Mutating a minibinder against a DUF86 domain-containing protein

The target was a DUF86 domain-containing protein from Synechococcaceae: MSRRDWSLLIEDMLEAIGKIEAYLAGYDEATFQADSRTVDAVVRNLEVLGEAANALPAAIQSTVPGVDWRGLVGLRNRLIHEYFGVSLSTVWVIATRELPPLRLALQACRNQLP

The starting design was a 74-residue minibinder: QRYDTREEIVAALRRAAEEYRRRSGERLLSLQARLVLDEILQEMQADGQIATDMSDEDFHEFSEEAIAVYRAPR

Predicted complex (target, then binder):
Amino acid sequence: MSRRDWSLLIEDMLEAIGKIEAYLAGYDEATFQADSRTVDAVVRNLEVLGEAANALPAAIQSTVPGVDWRGLVGLRNRLIHEYFGVSLSTVWVIATRELPPLRLALQACRNQLP
Amino acid sequence: QRYDTREEIVAALRRAAEEYRRRSGERLLSLQARLVLDEILQEMQADGQIATDMSDEDFHEFSEEAIAVYRAPR
């Protein structure tokens, strides 16, 4: 299976990140935690992000530097158990501090030319 | 054991993170480290070791300080 066949999973990850960034525009942590609809939407897209990361074979993951693949899968595993598994403060930090550099690394991977 | 100051909480988190790192045998990357520290903090709160009124800002400061020390190169 070629690296090109996995590009759709990378696009799914980028789309989930883009949705989270759009949902959080204009928020701070206090307004985020007070808005349960936005919390649910962010958490759902973090699950989508982790599901796409989990679907990539380890061999493909190893070719994409700068991504904490184990952390993404671990995040998804904790979130699907229930919200109680990851505090909302940690969700906020992940969404605002971990996702921007992740997006850059995934974009760089996508932009690599055959 | 109860921790009442920021310094005490950060020190306890650093000790727990270092113990986890020693036991796991691997260096944690940023996202994974945040998940480990979140779990440790939740357990300490559930055990009554930390004041239950810790603000989100306090949580961030504790987490960032612990992560910075935990990830610091030498």

The binder's second helix lay across a mostly helical site. Its Leu31 and Leu35 covered a nonpolar patch formed by target Gly71, Leu72, Gly74, Leu75, Val86 and Ile94, bordered by the target's charged Asp68, Arg70, Arg78 and Glu98. The binder's third helix reached target Glu29, Gln33, Ser89 and Val93. All structures and binding changes here were computed with a predictive model, and none was measured at the bench. Mutations were always in the binder, and each candidate was built from and compared with the best so far, the working design.

The first candidate combined Glu26Leu, Leu31Met, Leu35Lys and Gln42Met. Glu26 had formed a salt bridge with target Arg70, the leucines had covered the patch, and Gln42 had grazed the target loop from Phe84 to Ser87. Predicted affinity fell sharply, and the model could not place the binder reliably. Putting a lysine on a nonpolar surface while removing a salt bridge may explain this, though no mutation was isolated.

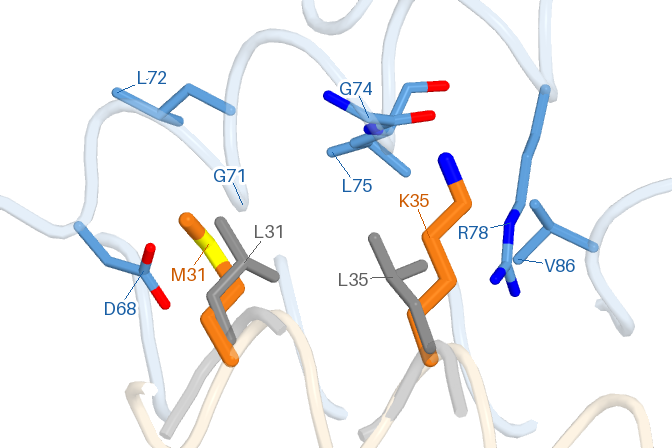
Leu31Met and Leu35Lys are overlaid on the earlier pose near target Gly71, Leu72 and Leu75, with old side chains gray, new ones orange and target residues blue. Only one of the repeated predictions is pictured each time, with dashes for its possible hydrogen bonds; a bond that most other predictions lack is treated as absent in the text.

Next came Glu26Gln, Gln32Ala, Arg34Met and Leu35Phe. Glu26 and Gln32 had met target Arg70, Arg34 had paired with target Glu98, and Leu35 had rested on target Gly74 and Leu75. This candidate was predicted to bind far more weakly. No dependable complex emerged, plausibly because charge pairs were lost on both sides of the patch.

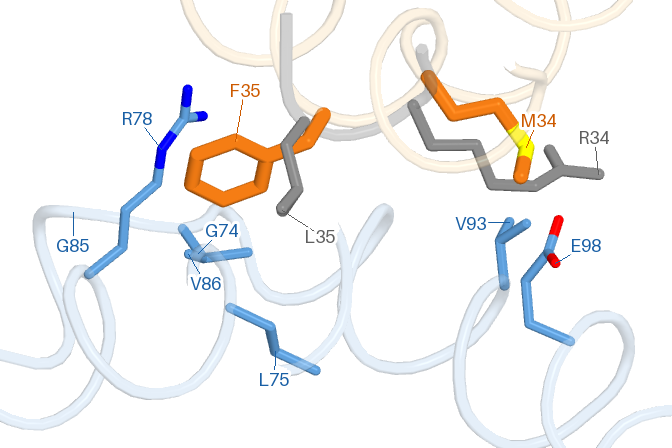
Arg34Met and Leu35Phe are overlaid on the earlier pose beside target Leu75, Val93 and Glu98.

Phe59His changed a single third-helix residue that had leaned on target Ser89. The predicted effect was strongly negative, and the binding geometry became uncertain. That modest contact did not explain so large a loss.

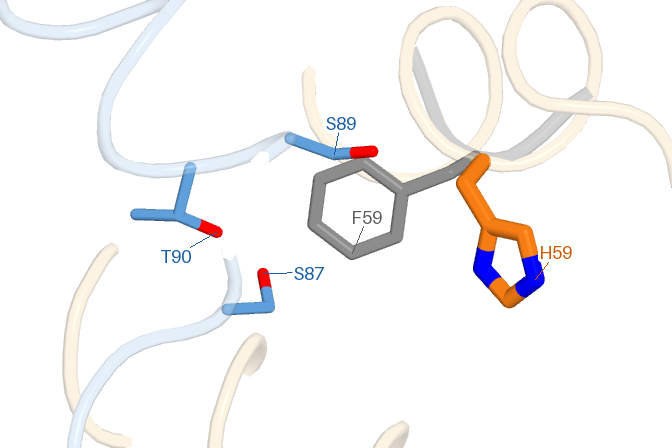
Phe59His is superimposed on the earlier pose near target Ser87, Ser89 and Thr90.

Gln32Glu altered a residue near the start of the second helix, which had lain against target Arg70 and made a backbone hydrogen bond to target Asp68. Predicted affinity rose, and this became the working design. The glutamate kept both contacts and added a salt bridge to Arg70, while binder Leu35 gained contact with target Gly71. The two side chains are nearly the same shape, so the charge pair was the likely benefit, apparently outweighing repulsion from nearby Asp68.

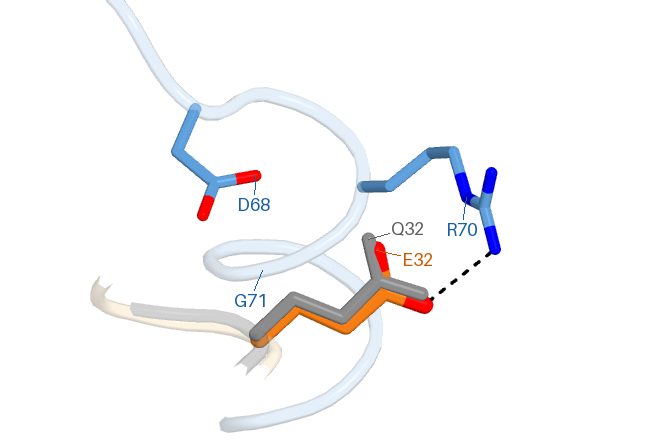
Gln32Glu is shown with target Asp68, Arg70 and Gly71.

Leu29Ala shortened a residue in the loop before the second helix, where the leucine had touched target Asp68. The candidate was predicted to bind more weakly. Alanine still touched Asp68, so the contacts left the loss unexplained.

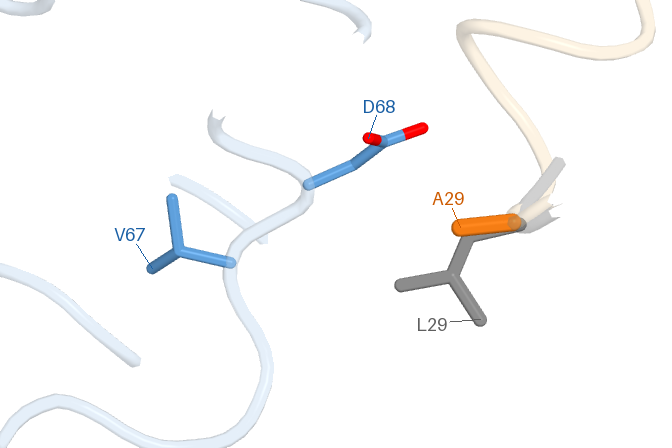
Leu29Ala is shown beside target Val67 and Asp68.

Another candidate carried Leu31Phe, Leu35Phe, Glu39Pro and Glu64Tyr. Both leucines had sat on the patch, Glu39 had brushed target Arg78, and Glu64 had no consistent partner in the working design. By the model, it was much less likely to bind, and its position on the target was unresolved. The rings may have crowded the patch, and proline, lacking a backbone amide hydrogen, may have disrupted the second helix.

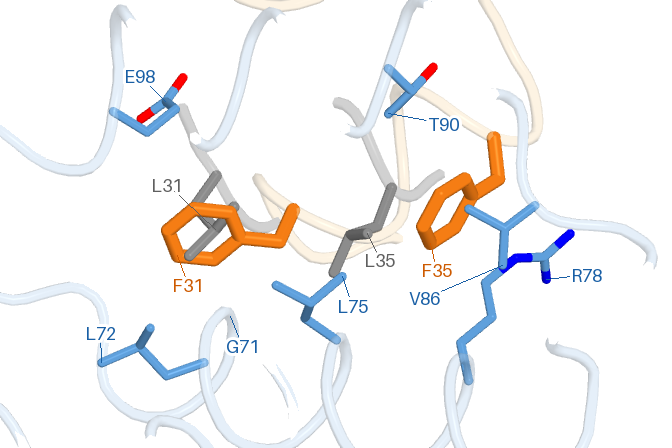
Leu31Phe and Leu35Phe appear with target Gly71, Leu72, Leu75 and Val86.

Phe59Arg and Ser63Ile came together in the third helix. Phe59 had rested against target Ser89 and Thr90, while Ser63 had made no lasting contact. The pair was predicted to improve binding and was carried forward. Arg59 only skimmed target Ser87, Ser89 and Thr90, and Ile63 just reached Thr90. Elsewhere, binder Leu35 traded its backbone hydrogen bond to target Arg78 for packing against Arg78 and Val86, and binder Asp38 lost its salt bridge to Arg78 and its contact with Val86. The second helix may have settled differently, but neither mutation could be credited alone.

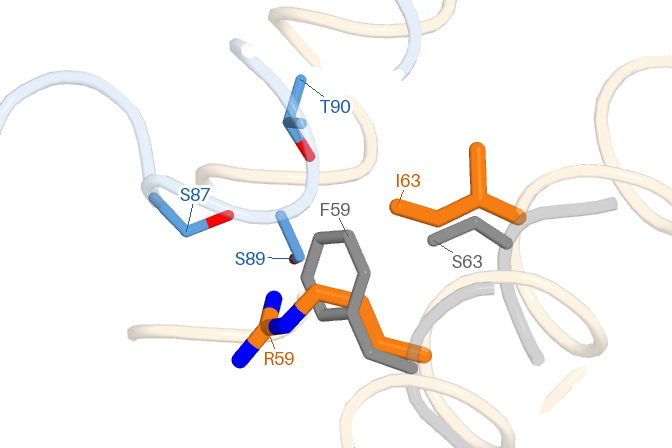
Phe59Arg and Ser63Ile appear with target Ser87, Ser89 and Thr90.

Leu29Ala, Glu32Arg, Arg34Trp and Leu35Phe were then combined. The old residues had contacted the target's Asp68, Arg70, Glu98 and nonpolar patch, respectively. Predicted affinity dropped steeply, with no credible bound arrangement. Facing Arg70 with another arginine while depriving Glu98 of its partner probably contributed.

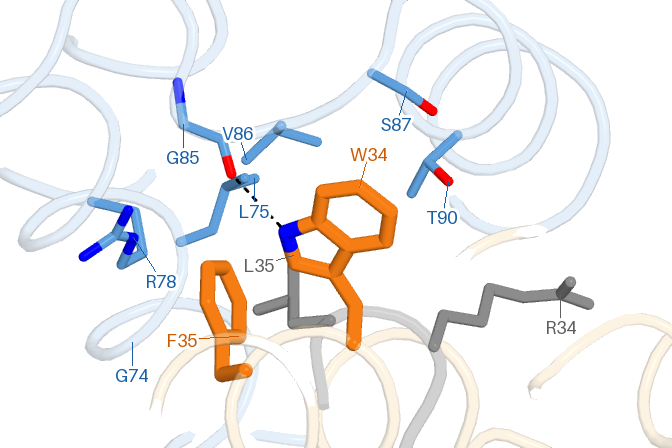
Leu35Phe and Arg34Trp are shown near target Leu75, Arg78, Val86 and Thr90.

Leu29Ile replaced the loop leucine beside target Asp68 with its isomer. The candidate was predicted to bind much more weakly. Isoleucine kept the Asp68 contact, which therefore offered no explanation, although branching next to the backbone might have restricted the loop.

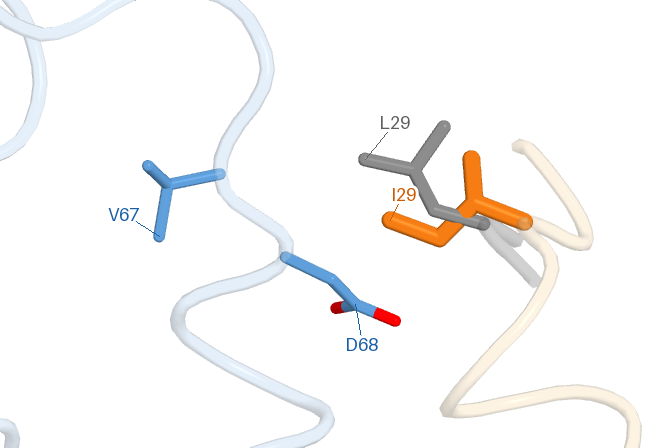
Leu29Ile is shown next to target Val67 and Asp68.

Leu29Asn was paired with His60Gly. Leu29 had touched target Asp68, while His60 had hydrogen-bonded to target Glu29 and lain against target Ser89 and Val93. The predicted effect was negative. Asn29 retained its contact, but Gly60 scarcely reached Ser89, and binder Asp56 lost its hold on target Gln33 and Ser89. A looser third helix was a plausible cause, despite a new hydrogen bond from binder Tyr20 to target Arg70.

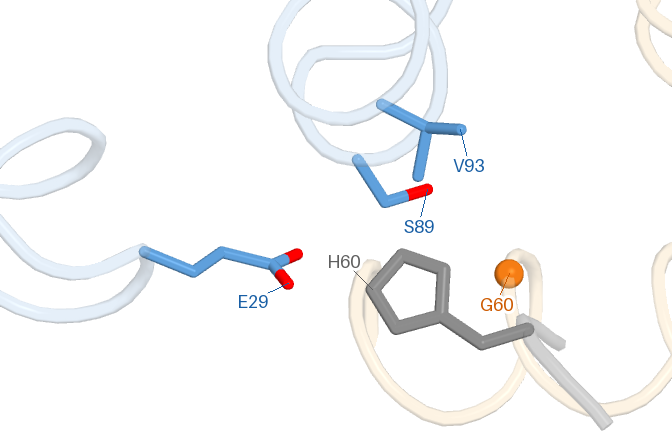
His60Gly is shown with target Glu29, Ser89 and Val93.

The following candidate contained Ser24Asp, Ser30His, Glu32Gly and Arg34Glu. Ser24, in the first helix, had grazed target Arg70, Glu32 had paired with that arginine, and Ser30 and Arg34 had both engaged target Glu98. The set was predicted to impair binding severely, and no reliable placement was found. It removed the salt bridge at position 32 and put an acid where Glu98 had met a base, both likely costs.

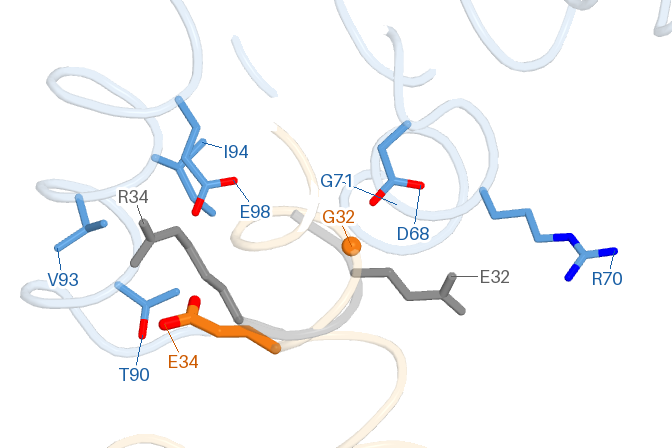
Arg34Glu and Glu32Gly appear with target Asp68, Arg70 and Glu98.

Glu32Gln restored the starting amide in place of the acid paired with target Arg70. By the model, binding became far less likely, and the complex was no longer well defined. This single reversal supported the idea that the charge itself mattered.

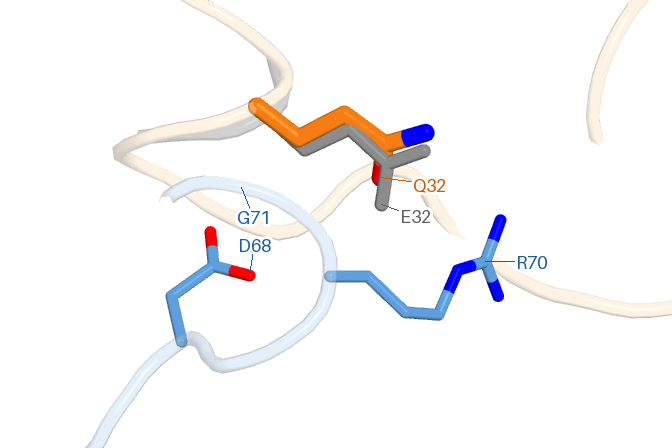
Glu32Gln is overlaid on the earlier pose near target Asp68, Arg70 and Gly71.

Leu31Tyr and Glu39Leu followed. Leu31 had nestled among target Asp68, Gly71, Leu72, Ile94 and Glu98, and Glu39 by now formed a salt bridge with target Arg78. Predicted affinity fell a long way. Tyr31 kept the same neighbours, but Leu39 found no stable partner, and binder Glu32 lost its backbone hydrogen bond to Asp68 and its packing against target Arg70. The larger ring may have displaced the start of the helix, compounding the lost salt bridge.

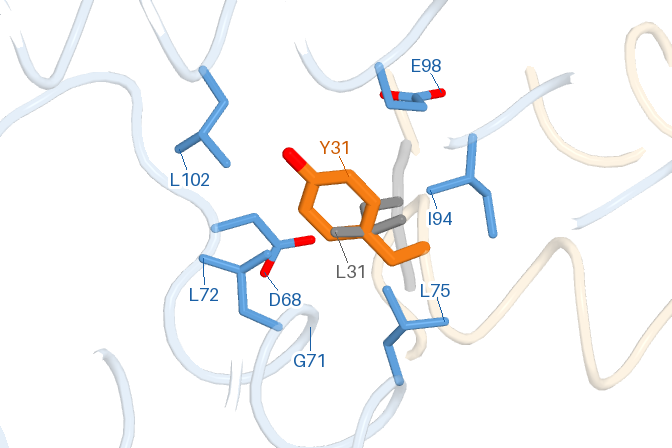
Leu31Tyr is shown among target Asp68, Gly71, Leu72, Ile94 and Glu98.

Glu32Asp, Leu35Ile, Glu39Pro and Arg59Ser were tried together. The glutamates had paired with target Arg70 and Arg78, Leu35 had covered the patch, and Arg59 had lightly touched the region around target Ser89. The predicted effect was heavily negative, leaving no trustworthy structure to inspect. Proline within the helix was again a suspect, as was the shorter reach of aspartate.

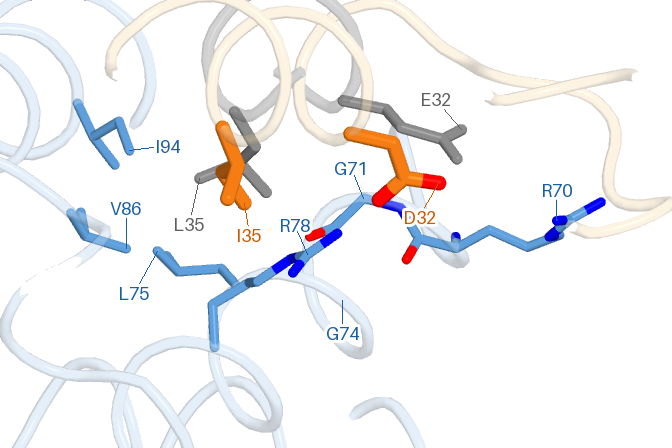
Leu35Ile and Glu32Asp appear with target Arg70, Gly74, Leu75 and Arg78.

Another combination comprised Leu29Gly, Leu41Val, Met44Phe and Ala68Glu. Leu29 had touched target Asp68, whereas the other three, in the binder's second and third helices, had no persistent target contact. It was predicted to bind more tightly and became the working design. Gly29 hardly met Asp68, and the other new residues stayed out of steady contact. Binder Arg34 gained packing against target Thr90 and binder Arg59 a hydrogen bond to target Ser87, while binder Asp56 left target Ser89. The benefit was presumably indirect, through loop geometry or internal packing, and could not be assigned to one mutation.

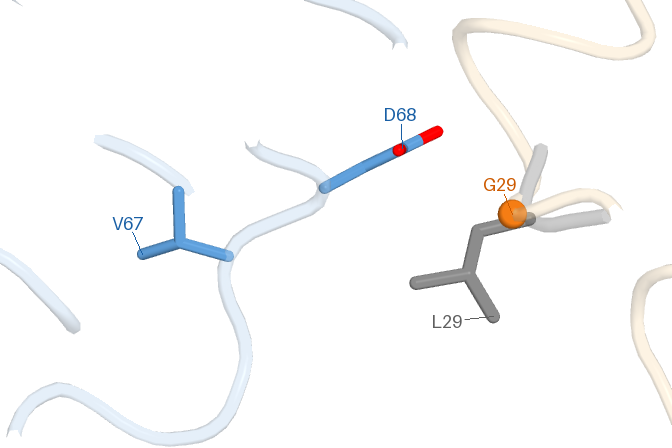
Leu29Gly is shown beside target Val67 and Asp68.

Glu26Gln, Leu35Ile, Gln42Ser and Glu64Ile came next. Glu26 had paired with target Arg70, Leu35 had spanned the patch, Gln42 had rested on target Phe84, and Glu64 had brushed target Val93. This candidate was predicted to bind far more weakly. Gln26 held Arg70 with a hydrogen bond in place of the salt bridge, and Ile35 reached only target Leu75 and Arg78. Ser42 lost Phe84, Ile64 grazed target Arg97, and binder Arg59 lost its hydrogen bonds to target Ser87 and Ser89. Poorer coverage of the patch and weaker polar contacts probably added up.

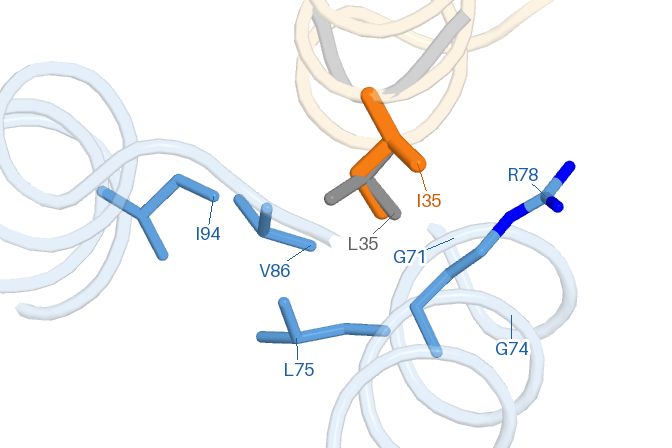
Leu35Ile is shown with target Gly71, Gly74, Leu75, Arg78 and Val86.

Glu32Gln was applied to the updated working design, again neutralizing a partner of target Arg70. Predicted affinity fell, though less drastically than before. Gln32 kept the backbone hydrogen bond to target Asp68 and touched target Gly71, but lost both salt bridge and packing with Arg70. That again suggested that the negative charge was useful.

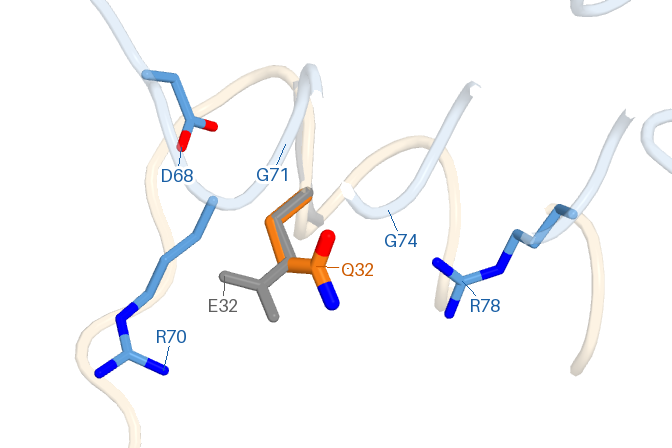
Glu32Gln appears with target Asp68, Arg70 and Gly71.

A further candidate carried Glu26Gly, Arg34Gln, Glu39Phe and Arg59Ser. The first three residues had formed salt bridges with target Arg70, Glu98 and Arg78, respectively, and Arg59 had hydrogen-bonded to target Ser87 and Ser89. The mutations were predicted to impair binding greatly. Gly26 and Ser59 had no regular partners, Gln34 kept only target Val93, and Phe39 lay against target Phe84. That aromatic contact and new backbone hydrogen bonds from binder Ser24 and Arg27 to Arg70 apparently could not replace the lost polar interactions.

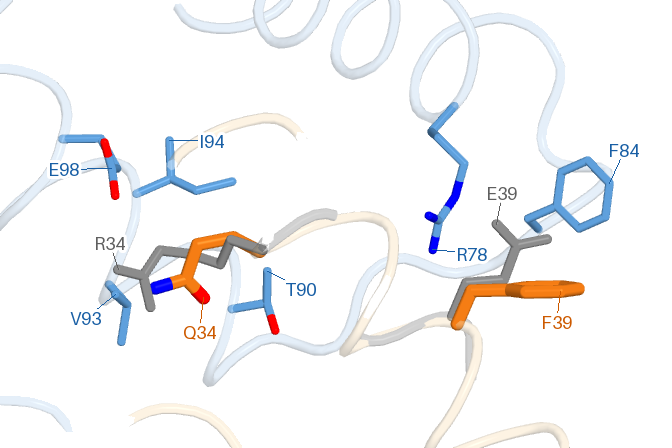
Arg34Gln and Glu39Phe are shown with target Arg78, Phe84, Val93 and Glu98.

The best design overall carried Gln32Glu, then Phe59Arg and Ser63Ile, then Leu29Gly, Leu41Val, Met44Phe and Ala68Glu. It was predicted to bind much more tightly than the starting design, with a confidently modelled interface.

Its sequence was: QRYDTREEIVAALRRAAEEYRRRSGERLGSLEARLVLDEIVQEFQADGQIATDMSDEDRHEFIEEAIEVYRAPR

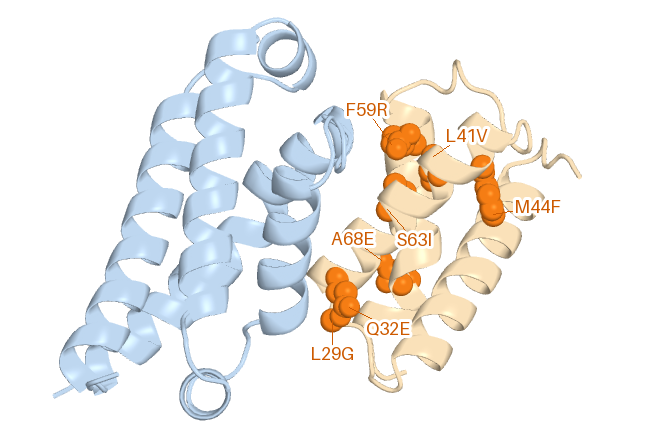
The whole final complex is shown with the target pale blue, the binder pale orange and the side chains that differ from the start as orange spheres.

Taken together, the predictions favored a helix with leucines at binder positions 31 and 35 on the target's nonpolar patch, where glycines probably allowed a close approach. Around them, they favored complementary charges: glutamates at 26 and 32 for target Arg70, glutamate at 39 for target Arg78, and arginine at 34 for target Glu98. Of these, only the charge at 32 was tested alone. The favored interface also included binder Ser30 bonded to target Glu98, Gln42 against target Phe84, and the never-mutated Asp38 bonded to target Ser87 and Thr90. On the third helix, Asp56, Arg59 and His60 supplied hydrogen bonds to the target's Gln33, Ser87 and Ser89, and Glu29, respectively.

The predictions disfavored candidates with aromatic or other replacements for the two leucines, proline in the second helix, or neutralized or reversed charge pairs, although most of that evidence came from combined mutations. They also disfavored histidine at binder position 59 and alanine or isoleucine at 29, while arginine and glycine at those respective positions were favored as parts of larger changes.